A nanobody against a cupin domain from Oscillatoriaceae

The surface that the nanobody covered lay mainly on the beta strands of a cupin domain-containing protein from Oscillatoriaceae. It combined aromatic and aliphatic side chains with serines and glutamates, and extended onto neighbouring loops. All structures and binding outcomes described here were computed, and none was tested by experiment.

Target sequence: MINESRINEIKNTWVKKGFKCEVSITPPGEYWSSDGHETDEVIIPLEGELELSLRGKTFRSTIGEEIVIPAGEPHTFKSVGKVASRVYWLYGYEHE

Starting nanobody: EVQLVESGGGLVQPGGSLRLSCAASGRSISYYRVGWFRQAPGQEREFVALISASGSRTDYSDSAKGRFTISRDNAKNTVYLQMNSLKPEDTGVYFCAAGQPPPGDWRYWGQGTQVTVSS

Predicted structure:
């Protein structure tokens, strides 16, 4: 089901643009929100289920999907499955 | 929910070293990236160092580079900040914080540990 070559291609495209990449693991039931960041942000789901809210829409993630969160956009996500949600998280902003 | 408790602060002379610990409970610290921040009296809280959840990435403020090292020990559910070559300007309360890359905010904070660098 997961196409590792396609996922790596997406990841590498953003890394070539100078984005950092981390694996993010969200425990079942954990909910997070943000007012947005200075740069675009990308999530590539690897395992588990995420429920995301962005631009007034709520939707479930698909494994291997490239989800772009535009700079400045408020968003939320919640791990809604029985297992932790694992994603590649690609981001261009610095910590503060 | 994760709770964070810092320890290892104290009084040290310039040039000395301290190792701070950030002990997590309630949940594994391995879910989170962890950062260290510090605040001197009358100053805004400032970033010192971070380590990603996997441990594969670290980053440091300009003032910390070359002197401080952040690390994690999953077996002890603890993150460390090794501080060497301490200067009076490093004086302050040091806080650890835990967050997730998305949304990137620091949700969980410890109560802090005092570091004083003075002759």

Residues are numbered sequentially along each chain, without an antibody numbering scheme. At the outset, the binder's CDR1 loop lay by target Ile25, Pro27 and Glu30, its CDR2 by Lys20, Glu22 and His95, and its CDR3 across Trp32, Phe77 and Trp89. Each mutant was made from the current lead, the best design so far, and compared with it.

The first mutant changed arginine 27 to lysine, tyrosine 31 to arginine, aspartate 59 to glutamate and glycine 99 to alanine, which compromised predicted affinity. No reliable pose emerged. In the lead, binder Arg27 formed a salt bridge with target Glu30, and binder Tyr31 rested on target Ile25 and Pro27. A charged arginine may have suited that nonpolar patch poorly, though any of the changes could have been responsible.

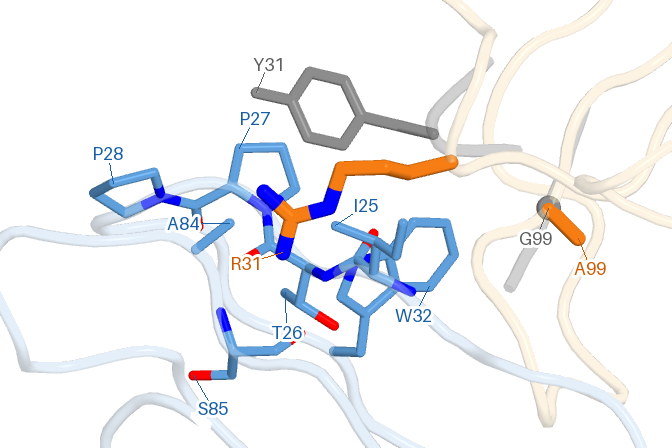
Tyrosine 31 to arginine and glycine 99 to alanine, overlaid on the lead's pose near target Ile25, Pro27 and Trp32, with old side chains gray, new ones orange and target residues blue. Dashes in these pictures mark polar contacts in a single prediction; the text counts only contacts that most of the models share.

Changing proline 102 to valine and proline 103 to glycine gave a mutant predicted to be about equivalent to the lead. In CDR3, Val102 kept contact with target Trp89 and gained a backbone hydrogen bond to Tyr93, but left Ile43 and Phe77. Gly103 gave up the proline's packing around target Trp32. The tolerance of these losses suggested that the proline pair was not essential.

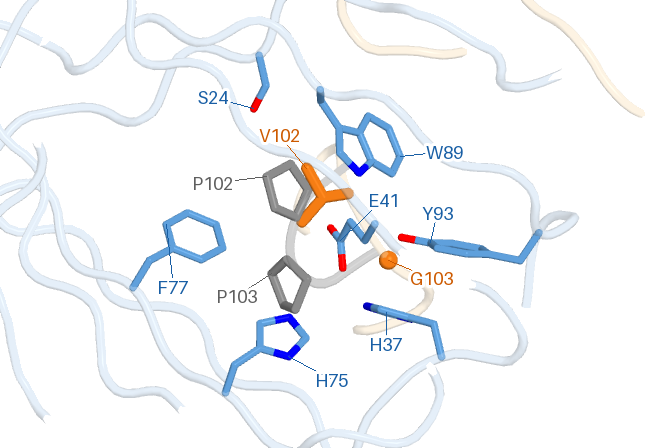
Proline 102 to valine and proline 103 to glycine, with target His37, Phe77, Trp89 and Tyr93.

It seemed from the prediction that proline 101 to asparagine favored binding, and this mutant became the lead. The proline had rested against target Ser24 and Trp89. Asn101 instead hydrogen-bonded to target Glu22 and, through backbone, to Ser24. The pose shifted, and binder Arg57 no longer lay near the like charge of target Lys20. Asparagine offers hydrogen-bond donors that proline lacks, which probably suited this polar stretch of strand.

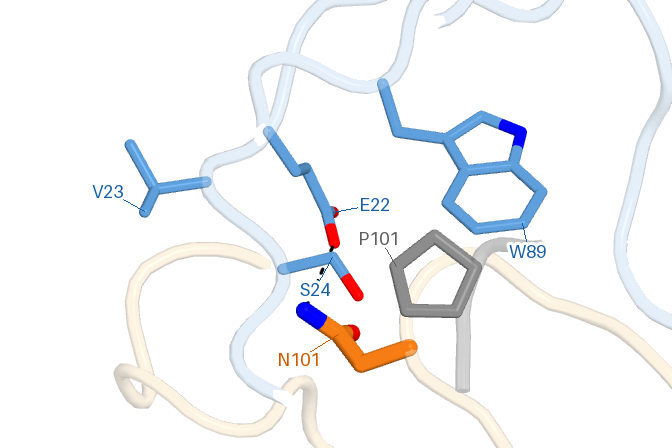
Proline 101 to asparagine, with target Glu22, Ser24 and Trp89.

As far as predicted binding went, tyrosine 31 to leucine with proline 102 to isoleucine was highly detrimental. The lead's Tyr31 had covered target Ile25 and Pro27, and its Pro102 now lay against Trp89 and Tyr91. Both replacements were hydrophobic, yet no dependable pose was found, so nonpolar character alone was apparently insufficient at one or both sites.

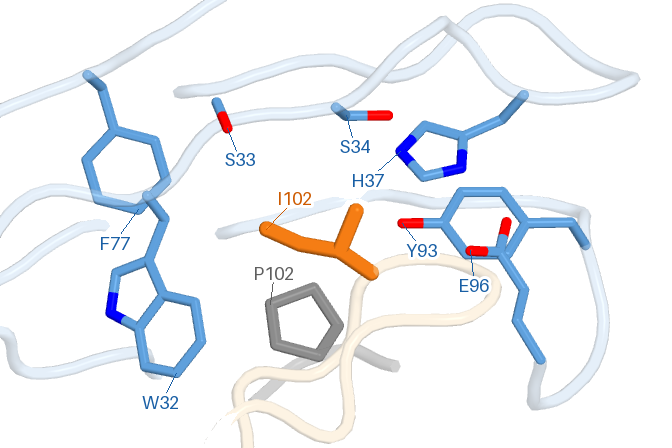
Proline 102 to isoleucine, overlaid on the lead's pose near target Trp32, His37 and Phe77.

Pairing tyrosine 31 to histidine with proline 102 to valine severely compromised predicted affinity. The same contacts were at stake, and the complex again could not be modelled with confidence. Valine had been tolerated earlier, which cast some suspicion on the smaller, more polar ring of histidine, but the surrounding CDR3 sequence had been different then.

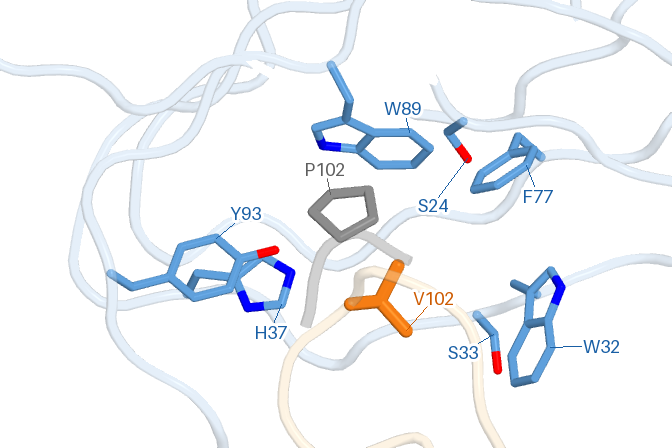
Proline 102 to valine, overlaid on the lead's pose near target Phe77, Trp89 and Tyr93.

A mutant combining arginine 27 to asparagine, tyrosine 31 to asparagine, serine 52 to leucine and tryptophan 106 to alanine was computed to be far worse than the lead. It had no convincing pose. Binder Ser52 and Trp106 had only grazed the target, whereas the CDR1 changes removed both the charge that paired with target Glu30 and the ring over Ile25 and Pro27, making them plausible suspects.

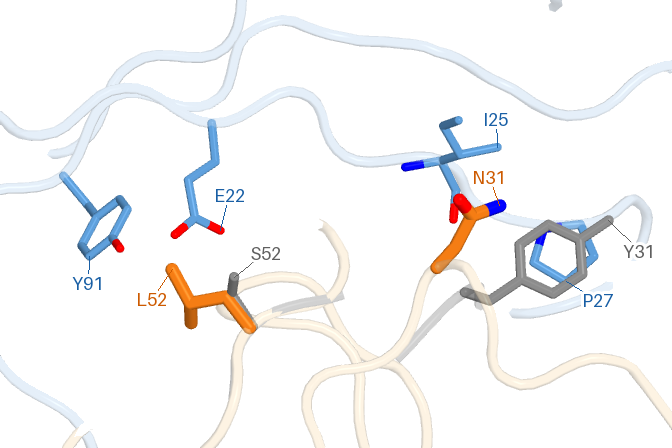
Tyrosine 31 to asparagine and serine 52 to leucine, overlaid on the lead's pose near target Glu22, Ile25 and Pro27.

Glutamine 100 to asparagine, together with proline 102 to methionine, appeared favorable to predicted binding, and both were carried forward. The shorter Asn100 stayed against target Trp32 and Phe77, left Trp89 and gained a hydrogen bond to Thr26. Where proline had touched target Trp89 and Tyr91, Met102 reached Ser24, Ile43, Phe77, Val87 and Trp89. A long, flexible side chain probably filled this largely hydrophobic patch well, although neither change was tested alone.

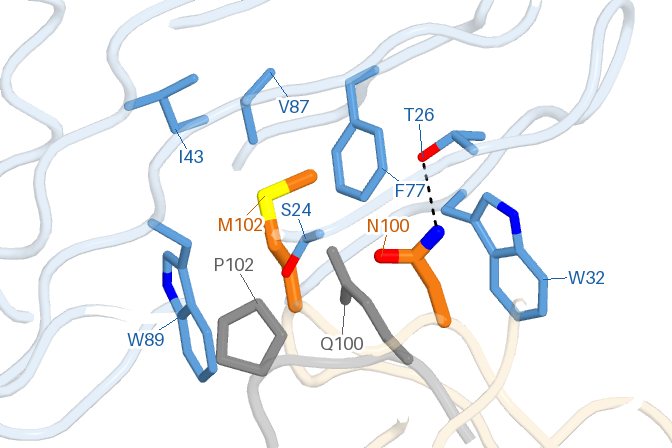
Glutamine 100 to asparagine and proline 102 to methionine, with target Thr26, Trp32, Ile43, Phe77, Val87 and Trp89.

For modelled binding, asparagine 100 to leucine was strongly detrimental. This change alone left no trustworthy pose. Leucine could not reproduce the hydrogen bond to target Thr26, and its branched, nonpolar end may also have fitted badly between that residue and the rings of Trp32 and Phe77.

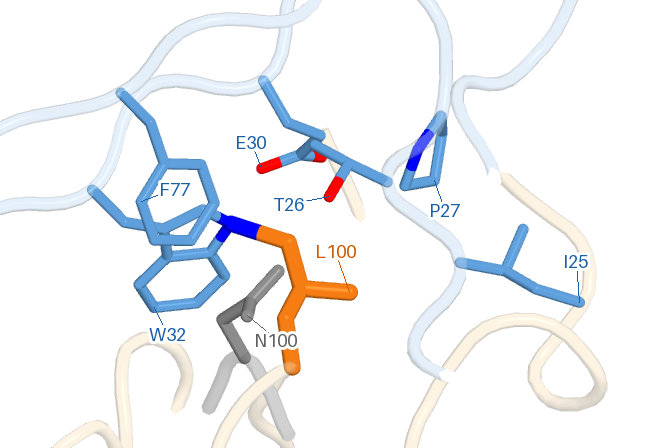
Asparagine 100 to leucine, with target Thr26, Trp32 and Phe77.

Changing arginine 57 to threonine and glycine 99 to serine sharply reduced predicted affinity. In this lead, binder Arg57 lay against target Tyr91 and formed a salt bridge with Glu94, while Gly99 scarcely met Trp32. The mutant could not be placed reliably. Either the lost CDR2 contacts or a side chain where CDR3 needed glycine's flexibility might have been the cause.

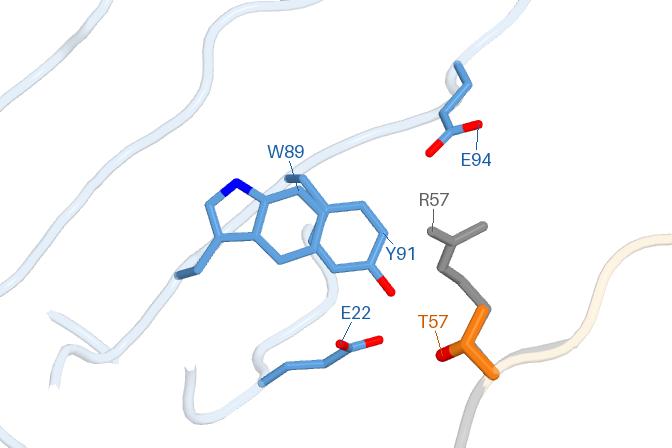
Arginine 57 to threonine, overlaid on the lead's pose near target Glu22, Tyr91 and Glu94.

Against the lead, serine 52 to histidine with aspartate 105 to glutamate was predicted to be much worse. Both original residues had made only glancing contact. Binder His52 hydrogen-bonded to target Glu22 and packed against His95, and binder Glu105 reached target Trp32. These added contacts did not explain the decline.

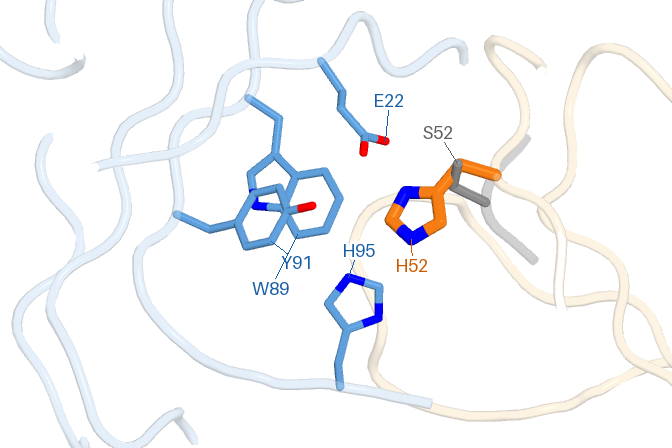
Serine 52 to histidine, with target Glu22, Tyr91 and His95.

It seemed that tyrosine 31 to aspartate, combined with proline 103 to leucine, was unfavorable to computed binding. Binder Asp31 still touched target Ile25 and Pro27, while Leu103 exchanged the proline's contact with target Trp89 for Trp32, Ser33, Ser34 and Phe77. A carboxylate against nonpolar residues may have carried a desolvation cost, or the leucine may have been too bulky.

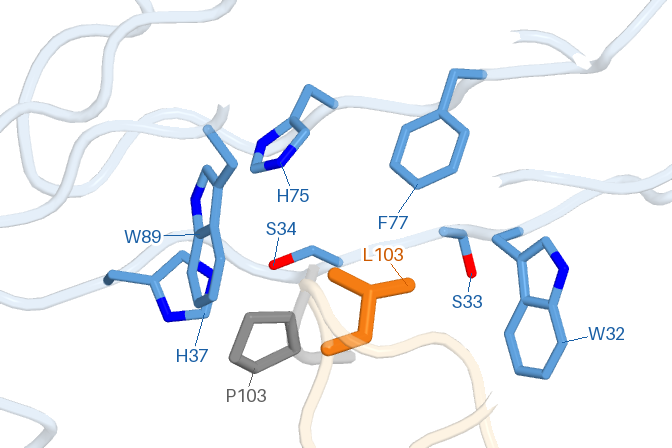
Proline 103 to leucine, with target Trp32, Ser33, Ser34, Phe77 and Trp89.

In terms of predicted binding, serine 54 to methionine with proline 103 to glycine was beneficial, and the pair entered the lead. In CDR2, Met54 reached target Val23 where serine had made no lasting contact, and binder Ser56 gained a hydrogen bond to target Glu22. Gly103 gave up target Trp89 and only brushed His37. The gain could have come from better CDR2 packing, a more relaxed CDR3, or both.

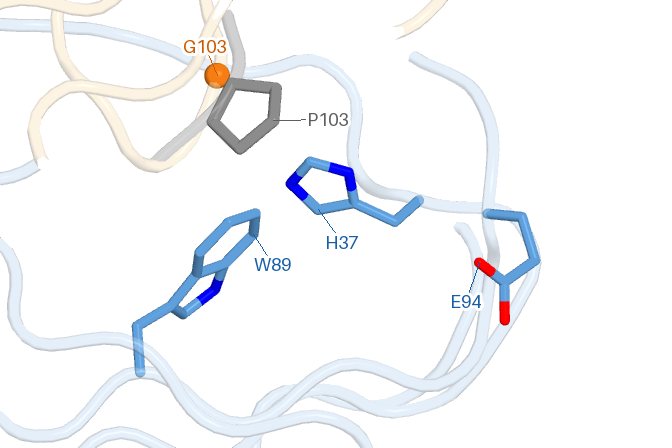
Proline 103 to glycine, with target His37, Trp89 and Glu94.

The combination of arginine 57 to glycine and methionine 102 to proline greatly weakened predicted affinity. Binder Arg57, by then paired with target Glu22 and hydrogen-bonded to Tyr91, gave way to a residue with no steady contact. Pro102 retained only target Trp89 from the methionine's patch. The pose shifted, and a new salt bridge from binder Arg33 to target Glu22 apparently could not compensate.

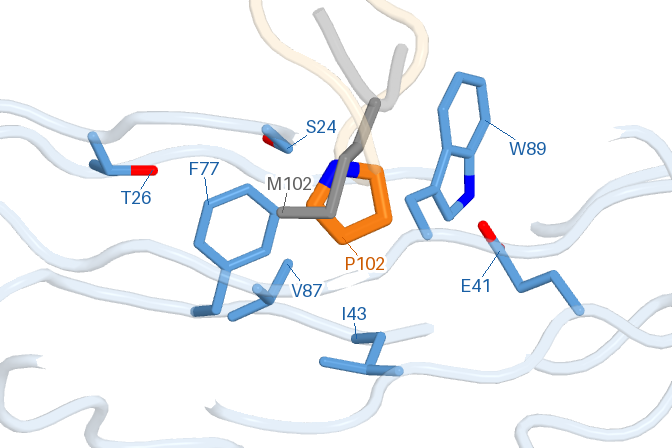
Methionine 102 to proline, with target Ser24, Ile43, Phe77, Val87 and Trp89.

The mutant carrying tyrosine 31 to phenylalanine, methionine 54 to alanine, asparagine 100 to glutamine and methionine 102 to proline was computed to be far poorer than the lead. No credible pose remained. The changes shortened the side chain on target Val23 and undid the CDR3 pair that had engaged Thr26 and the hydrophobic patch, so the conservative phenylalanine could not be judged separately.

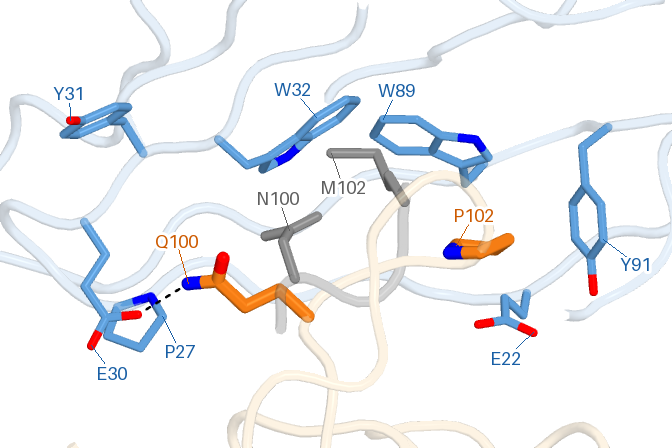
Asparagine 100 to glutamine and methionine 102 to proline, with target Glu30, Trp32, Trp89 and Tyr91.

Serine 56 to valine, arginine 57 to serine, aspartate 59 to serine and aspartate 105 to glycine together appeared favorable to modelled binding, and all were kept. Val56 packed against target Lys20 and Glu22, and binder residues 54 to 56 formed backbone hydrogen bonds with Glu22. Ser57 lost the arginine's salt bridge but hydrogen-bonded to target Lys20 and Tyr91. Binder positions 59 and 105 remained peripheral. CDR2 had probably settled closer to the strand, and shedding two carboxylates may also have helped against an acidic target.

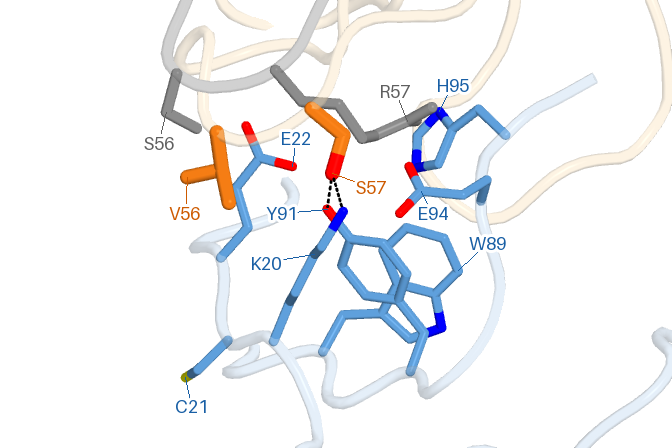
Serine 56 to valine and arginine 57 to serine, with target Lys20, Glu22 and Tyr91.

As far as binding could be predicted, leucine 50 to arginine with asparagine 100 to glycine was roughly neutral, and the lead stood. Binder position 50 moved from target His95 to Glu96. Gly100 lost the bond to target Thr26, and several hydrogen bonds to Glu22 also disappeared. Unless the arginine compensated, the Thr26 bond was dispensable, suggesting that leucine at binder position 100 had suffered more from poor fit.

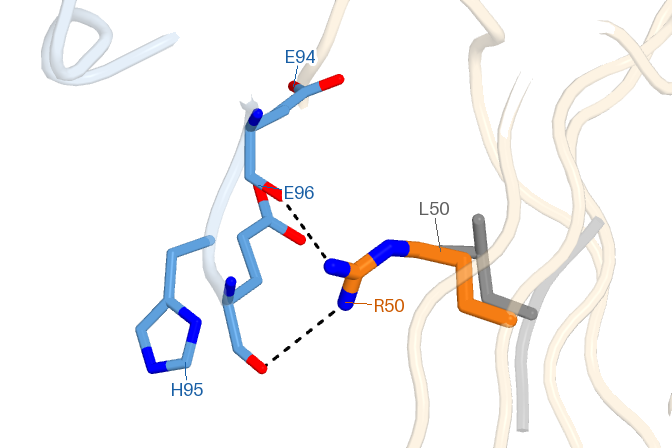
Leucine 50 to arginine, with target Glu94, His95 and Glu96.

Changing methionine 54 to tyrosine and methionine 102 to isoleucine heavily compromised predicted affinity. Tyr54 lay on target Val23 and Ile25 instead of Glu22, and the CDR2 backbone bonds to Glu22 were lost. Ile102 retained most of the methionine's partners but missed target Val87. The bulky ring may have displaced CDR2, or the shorter, branched isoleucine may have underfilled its patch.

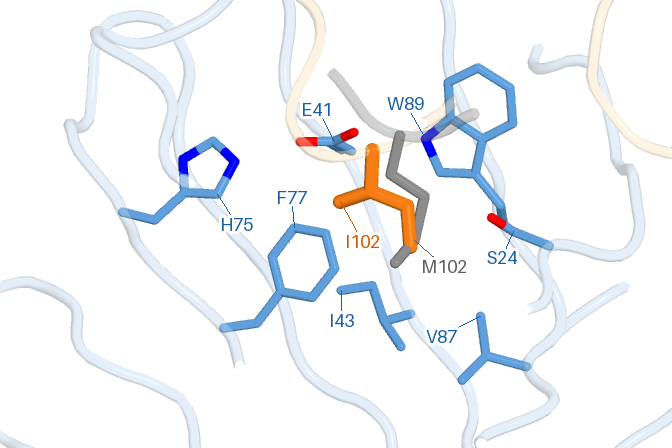
Methionine 102 to isoleucine, with target Ile43, Phe77, Val87 and Trp89.

Relative to the lead, tyrosine 31 to serine, valine 56 to serine, asparagine 100 to glutamine and methionine 102 to proline gave a far worse prediction. No pose could be assigned with confidence. Nonpolar bulk had been withdrawn from all three CDRs at once, opposite target Ile25, Lys20 and Phe77, which probably left too little to hold the interface together.

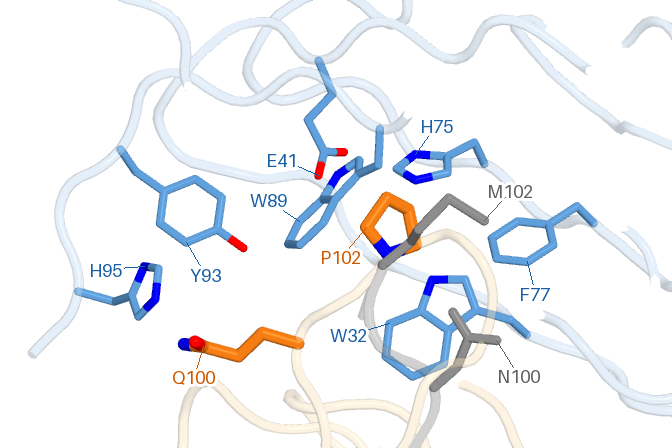
Asparagine 100 to glutamine and methionine 102 to proline, with target Trp32, Phe77 and Trp89.

It seemed that arginine 27 to glycine, arginine 33 to tyrosine, glycine 99 to asparagine and arginine 107 to leucine were jointly very unfavorable to predicted binding. The pose was again uncertain. In the lead, binder Arg27 paired with target Glu30, Arg33 touched target His95, and Arg107 lay on target Trp32 while hydrogen-bonding to the backbone of target Tyr31. Losing these positive side chains, or restricting the backbone at binder position 99, could have accounted for the result.

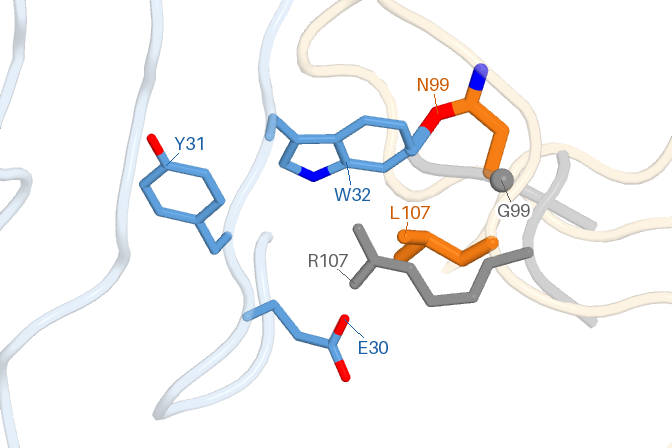
Glycine 99 to asparagine and arginine 107 to leucine, overlaid on the lead's pose near target Glu30, Tyr31 and Trp32.

The best design overall carried Met54, Val56, Ser57 and Ser59 in CDR2, and Asn100, Asn101, Met102, Gly103 and Gly105 in CDR3. It was predicted to bind far better than the starting nanobody, with a confidently modelled interface.

Final nanobody: EVQLVESGGGLVQPGGSLRLSCAASGRSISYYRVGWFRQAPGQEREFVALISAMGVSTSYSDSAKGRFTISRDNAKNTVYLQMNSLKPEDTGVYFCAAGNNMGGGWRYWGQGTQVTVSS

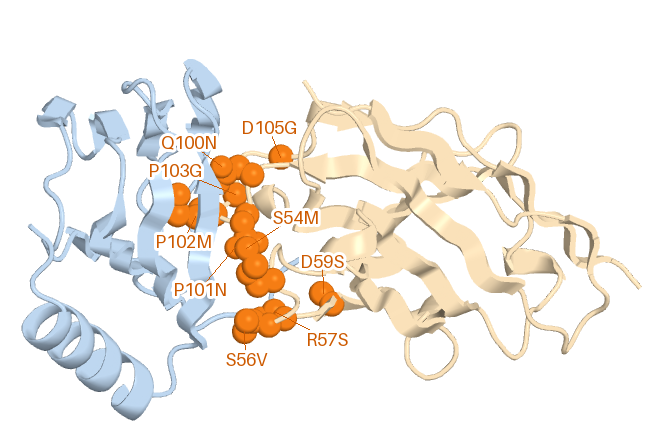
The whole final complex, with the target pale blue, the binder pale orange and side chains that differ from the start as orange spheres.

Against this target, the predictions favored a long, flexible hydrophobic side chain at binder position 102, reaching target Ile43, Phe77, Val87 and Trp89. Beside it they favored asparagine 101, hydrogen-bonded to target Glu22 and Ser24, the only gain traced to a single change. Position 100 suited a compact amide near target Thr26, and position 103 needed no side chain. In CDR2, the favored arrangement was methionine 54 and valine 56 along the target strand, backbone hydrogen bonds to Glu22, and a small hydroxyl side chain at 57 meeting Lys20 and Tyr91.

The predictions also favored retaining binder Arg27 opposite target Glu30, Tyr31 over target Ile25 and Pro27, Arg107 on target Trp32, and Gly99. Every mutant altering these binder residues fared worse, although each carried other changes too. The clearest thing to avoid was leucine at binder position 100. Less certainly, the predictions disfavored large rings at 52 or 54 and a return to proline at 102, and additional contacts alone did not ensure a better predicted binder.